# Designing a minibinder for a BsuPI domain protein

The target is the intracellular proteinase inhibitor BsuPI domain-containing protein from Pseudonocardiales.

Target sequence: MACTNEMLEVRAEVDVPQHRVGERVLLRLVVINISDRPCVRDLDPERLEIVVWSADGGTRLWSSNDCSSAKGAKPRTLAPGEPVASSVRWAGRTSEPGCPARRATVPAGEYRLLSRVDDVISGPTQFVRVS

Starting binder: MKYDPENLENLTEEEQYELAEEFFKEYGLYDEDEDEMFISEDLIYFFVKNYPKYKKEGKEGLEKLVKKLEEYIEKQ

All structures and binding effects here are computed, and none has been tested by experiment.

## Step 1: S40P

How does S40P affect the binder's recognition of the target?

Prediction: Recognition improves greatly. On the binder's strand, S40 hydrogen-bonds to target K74, whereas proline only brushes target A85 and S86. These contacts hardly explain the gain, but proline's ring may hold the backbone in a shape that fits. S40P enters the working design.

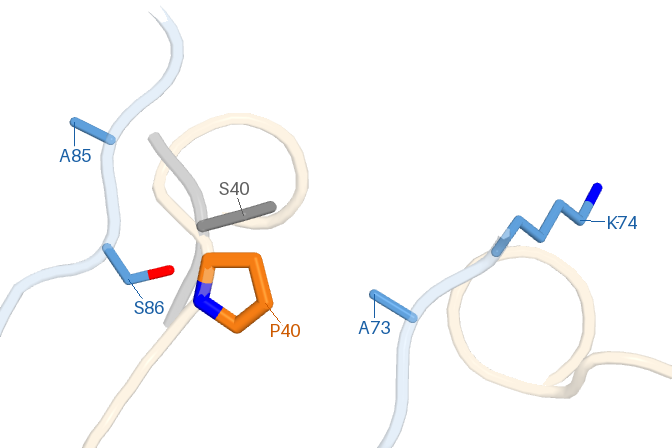
S40P near target A73, K74, A85 and S86, with the old side chain gray, the new one orange and target residues blue. The close-ups each come from a single predicted structure, whose polar contacts are dashed; the description keeps to bonds found in a majority of the models.

## Step 2: M37N

Is it true that M37N leaves binding unaffected?

Prediction: No, binding drops. Either loop residue only grazes target S87, V88 and R89, so the cost may be indirect: binder E21 loses its salt bridge to target R89, and binder E34 its hydrogen bond to target S68. We keep M37.

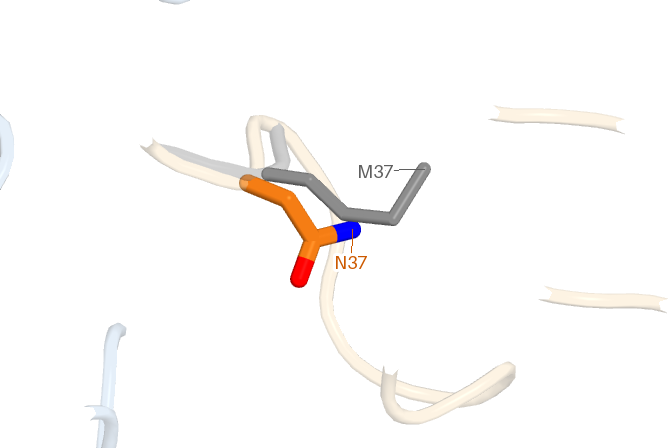
M37N, with no target residue near enough to draw.

## Step 3: P40N

Would P40N make the binder hold the target any differently?

Prediction: Yes, far more weakly. Proline lies lightly against target A85 and S86, but the asparagine variant cannot be placed reliably. Serine and asparagine both trail proline, suggesting that rigidity matters more here than hydrogen bonding. P40 stays.

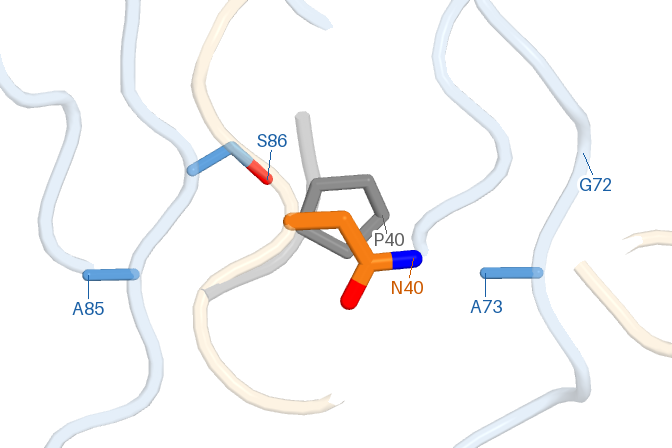
P40N laid onto the earlier pose, beside target G72, A73, A85 and S86.

## Step 4: E21K

True or false: E21K changes binding very little?

Prediction: True. In the binder's first helix, E21 forms a salt bridge with target R89, while lysine sits near the like-charged target R24. The bridge may be dispensable, or offset by new packing of binder F38 against target L29 and V88. We keep E21.

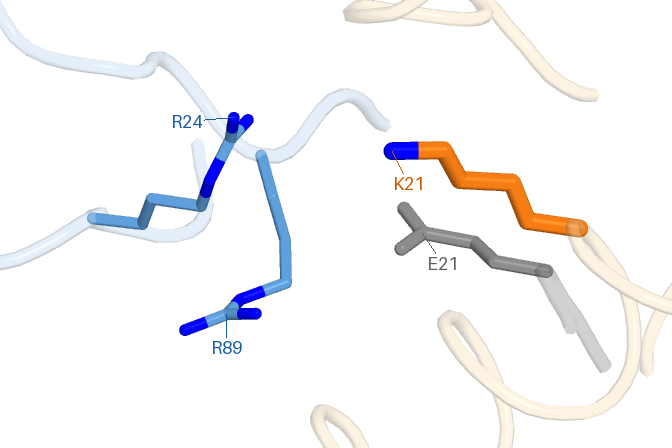
E21K with target R24 and R89.

## Step 5: E41R

Does E41R leave the target bound more firmly than the working design does?

Prediction: Yes, more firmly. This second-helix position keeps its backbone hydrogen bond to target A85, yet loses a hydrogen bond to target S87 and trades a salt bridge with target R28 for like-charge proximity. The local contacts do not explain the gain, though binder E13 now rests on target L26, and binder E36 on target V88. E41R is carried forward.

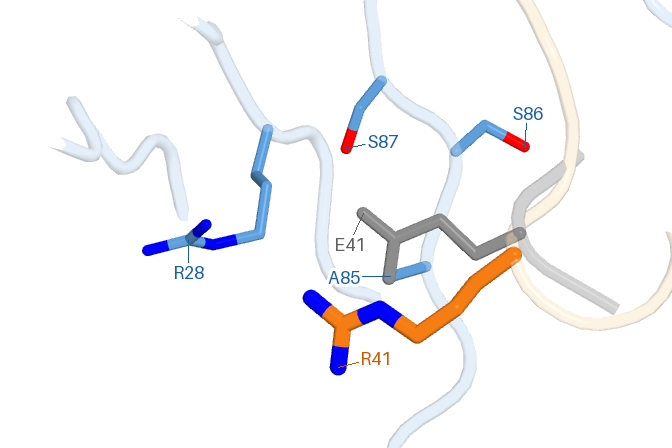
E41R with target R28, A85, S86 and S87.

## Step 6: Y17R

What does Y17R do to recognition of the target?

Prediction: Recognition suffers badly. Y17, in the binder's first helix, lies against target L26, S87 and R89; with arginine, no reliable bound arrangement emerges. A ring probably suits this surface better than a flexible positive chain beside target R89. Y17 stays.

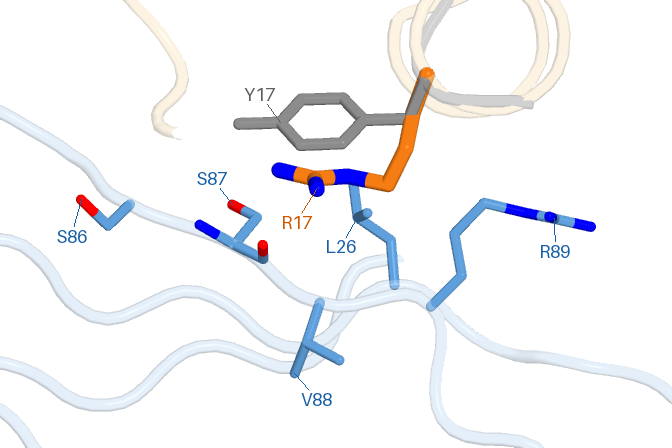
Y17R laid onto the earlier pose, with target L26 and S86 through R89.

## Step 7: F38M

Is it true that binding is unaffected by F38M?

Prediction: Yes, essentially unaffected. Both strand residues press against target L48, I50 and S86. Methionine gives up target L29, S64 and S87 but reaches V88, suggesting that this patch accepts hydrophobic bulk with or without a ring. We keep F38.

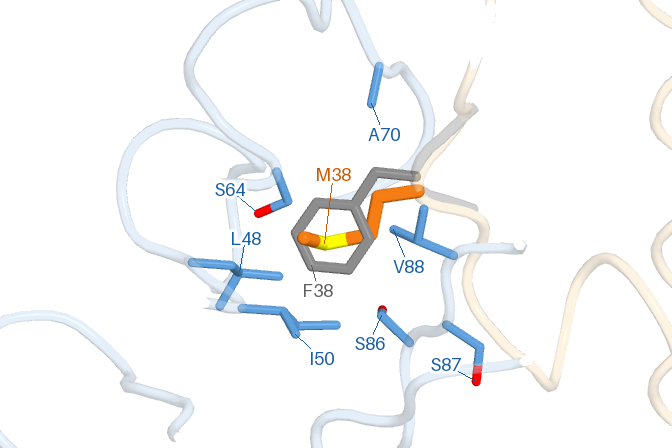
F38M with target L48, I50, S64, S86 and V88.

## Step 8: E36Q

Would the binder bind any differently with E36Q?

Prediction: Yes, far more weakly. Binder loop residue E36 hydrogen-bonds to target W62 and the A91 backbone, and forms a salt bridge with target R103. Glutamine loses all of these and meets target C67 instead. Since the side chains are similar in size, negative charge probably anchors this loop. E36 stays.

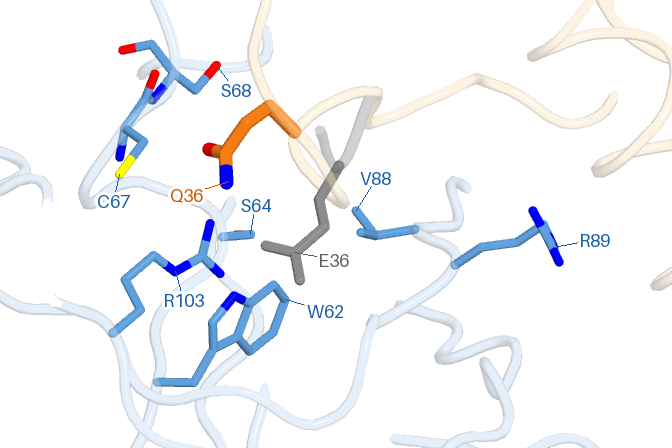
E36Q with target W62, C67, V88 and R103.

## Step 9: E34D

True or false: E34D makes little difference to binding?

Prediction: True. Binder loop residue E34 hydrogen-bonds to target S68 and S69, and the shorter aspartate retains the S68 bond. The extra reach seems unnecessary. We keep E34.

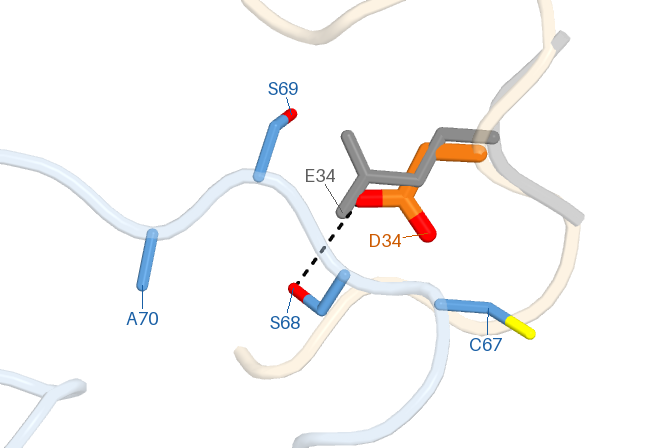
E34D with target C67, S68, S69 and A70.

## Step 10: D35T

Is the target held more firmly after D35T?

Prediction: No, less firmly. Threonine keeps this loop position's backbone hydrogen bond to target R24 and touches target R103, but loses aspartate's salt bridges to target R24 and R93. This arginine-rich patch appears to prefer an acid. D35 stays.

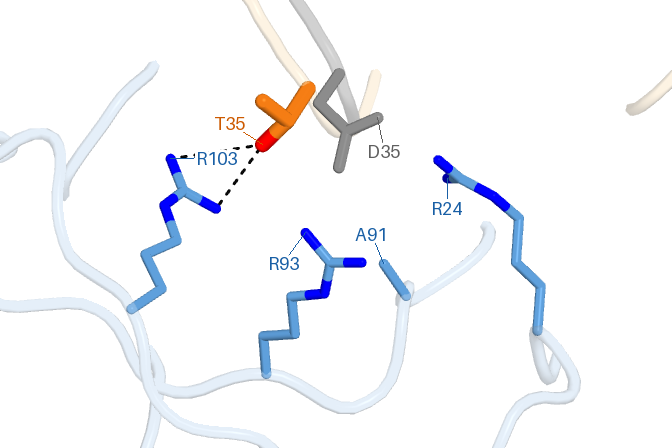
D35T with target R24, A91, R93 and R103.

## Step 11: Y17H+M37N+F38M

How does recognition respond to Y17H+M37N+F38M?

Prediction: Recognition improves. Binder H17 keeps tyrosine's partners, adding contact with target V88 and a hydrogen bond to target S87. Binder N37 remains peripheral, M38 takes over the hydrophobic patch at target L48 and I50, and binder R41 also gains a hydrogen bond to target S87.

Earlier, M37N alone hurts and F38M alone is neutral, so histidine is a plausible contributor, but no step isolates it. All three edits are carried forward.

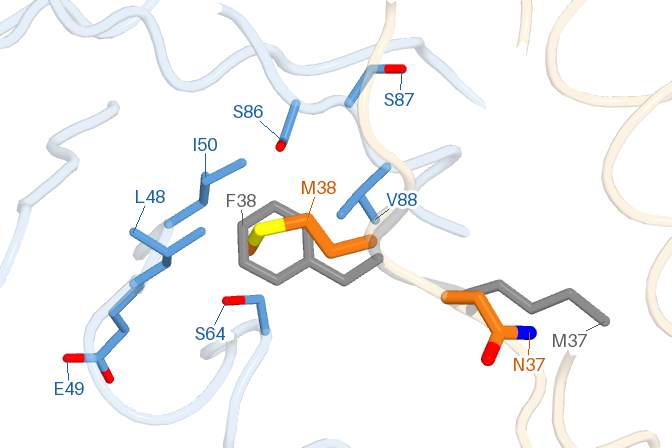
F38M+M37N with target L48, E49, I50 and S86 through V88.

## Step 12: R41E

Is it true that R41E leaves binding unchanged?

Prediction: No, binding drops sharply. Binder R41 hydrogen-bonds to target A85 and S87, while glutamate now makes no lasting contact, not even its earlier salt bridge with target R28. Arginine wins both comparisons, so pairing opposite charges seems a poor guide here. R41 stays.

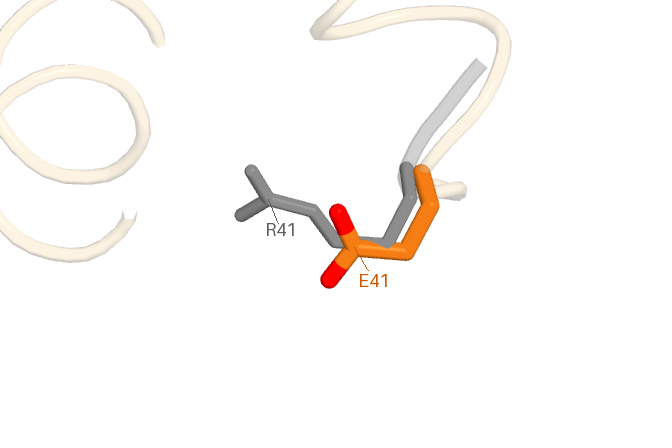
R41E with the old binder laid onto the new pose and no target residue near enough to draw.

## Step 13: D35E+E36D+I39T+R41G

Would D35E+E36D+I39T+R41G bind any differently from the working design?

Prediction: Yes, more weakly. Binder E35 shifts its salt bridging from target R24 to R93 and R103, while binder D36 keeps target W62 and R103 and adds R24. Binder T39 and G41 preserve the backbone bonds to target S87 and A85, but glycine loses arginine's packing and its bond to S87. That loss may matter, although the edits cannot be separated. None is kept.

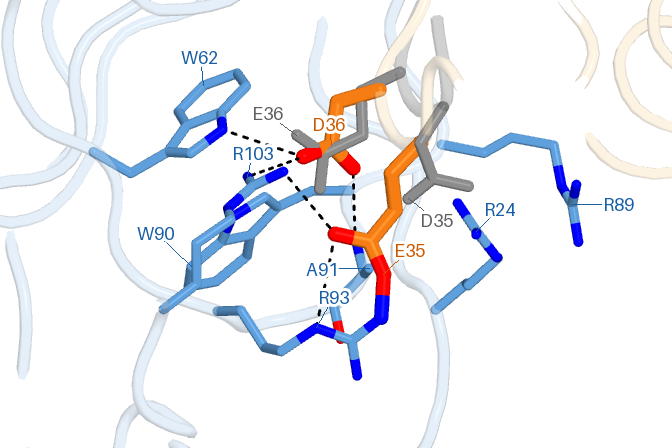
E36D+D35E with target R24, W62, A91, R93 and R103.

## Step 14: E14S+E15Q+D42N+L43D

Does E14S+E15Q+D42N+L43D give a firmer hold on the target?

Prediction: Yes, a firmer one. In the first helix, binder S14 still touches target L26 and replaces a salt bridge to target R89 with hydrogen bonds. In the second, binder N42 gives up a salt bridge to target R76. Binder positions 15 and 43 make no stable contact before or after.

Binder E13 also no longer sits near target D15, so reduced repulsion may help, but the credit belongs to the group. All four edits join the working design.

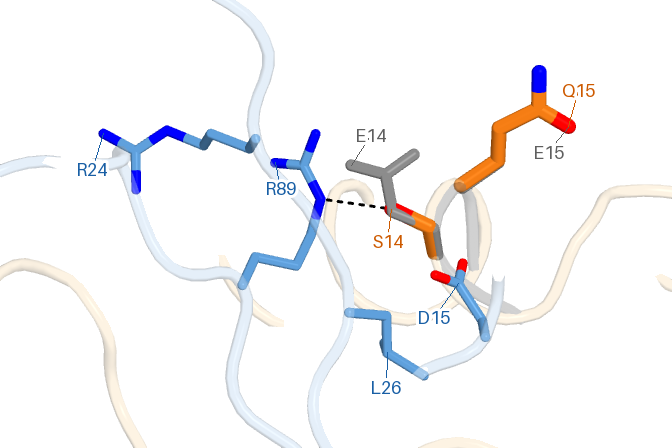
E14S+E15Q with target D15, R24, L26 and R89.

## Step 15: H17Y+E36D+M38F+E74K

What is the effect of H17Y+E36D+M38F+E74K on recognition?

Prediction: Recognition suffers greatly. Binder Y17 hydrogen-bonds to the target R89 backbone instead of S87. Binder D36 holds target W62 and R103 but loses W90 and A91. Binder F38 swaps target E49 and V88 for L29 and S87, while binder position 74, in the third helix, stays off the interface. Aspartate's shorter reach is one possible cause among several. None of these edits is kept.

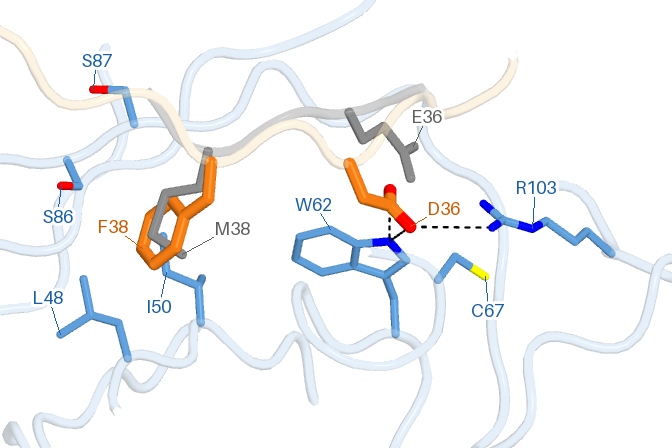
M38F+E36D with target L48, I50, W62 and R103.

## Step 16: D35S+E36D+I39R

Is it true that D35S+E36D+I39R leaves binding as it is?

Prediction: No, binding falls steeply. Binder S35 loses the salt bridge to target R24, and binder D36 again loses target W90 and A91. Binder R39 retains the backbone bond to target S87, but binder H17 loses its own bond to that serine. A weakened acidic loop may be responsible, though no edit is isolated. The working design is unchanged.

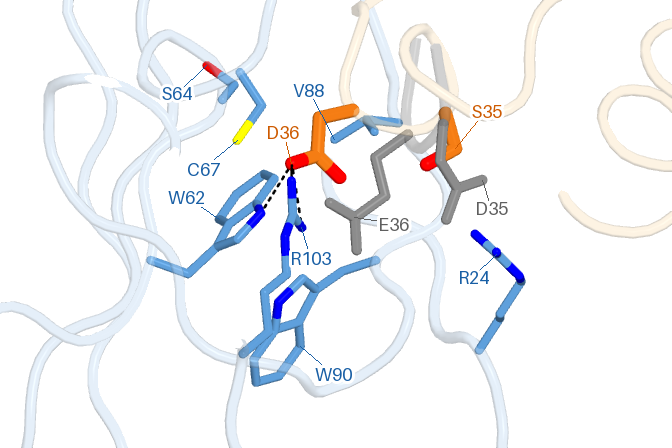
E36D+D35S with target R24, W62, W90 and R103.

## What the target wants

The best design carries E14S+E15Q+Y17H+M37N+F38M+S40P+E41R+D42N+L43D. It is predicted to bind far better than the start, with a confidently modelled interface.

Final binder: MKYDPENLENLTESQQHELAEEFFKEYGLYDEDEDENMIPRNDIYFFVKNYPKYKKEGKEGLEKLVKKLEEYIEKQ

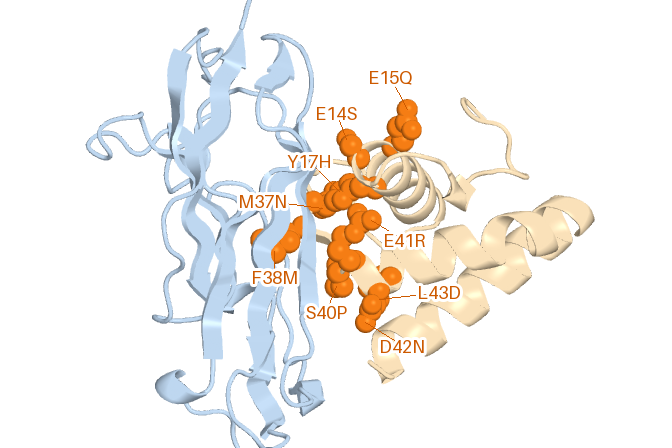
The final complex, with the target pale blue, the binder pale orange and side chains changed from the start as orange spheres.

The predictions favor an acidic binder loop, with D35 facing target R24 and E36 reaching target W62, A91 and R103. They favor methionine or phenylalanine at binder position 38 against target L48 and I50, backbone pairing from binder positions 39 and 41 to target S87 and A85, and proline at 40 followed by arginine. In the binder's first helix, they favor a ring at 17 over target L26 and R89; binder H17 and S14 succeed as parts of groups.

The predictions argue against neutralizing binder positions 35 or 36, and against arginine at 17, serine or asparagine at 40, and glutamate at 41. Shortening binder E36 also deserves caution: every combination containing E36D fares worse, though it is never tried alone.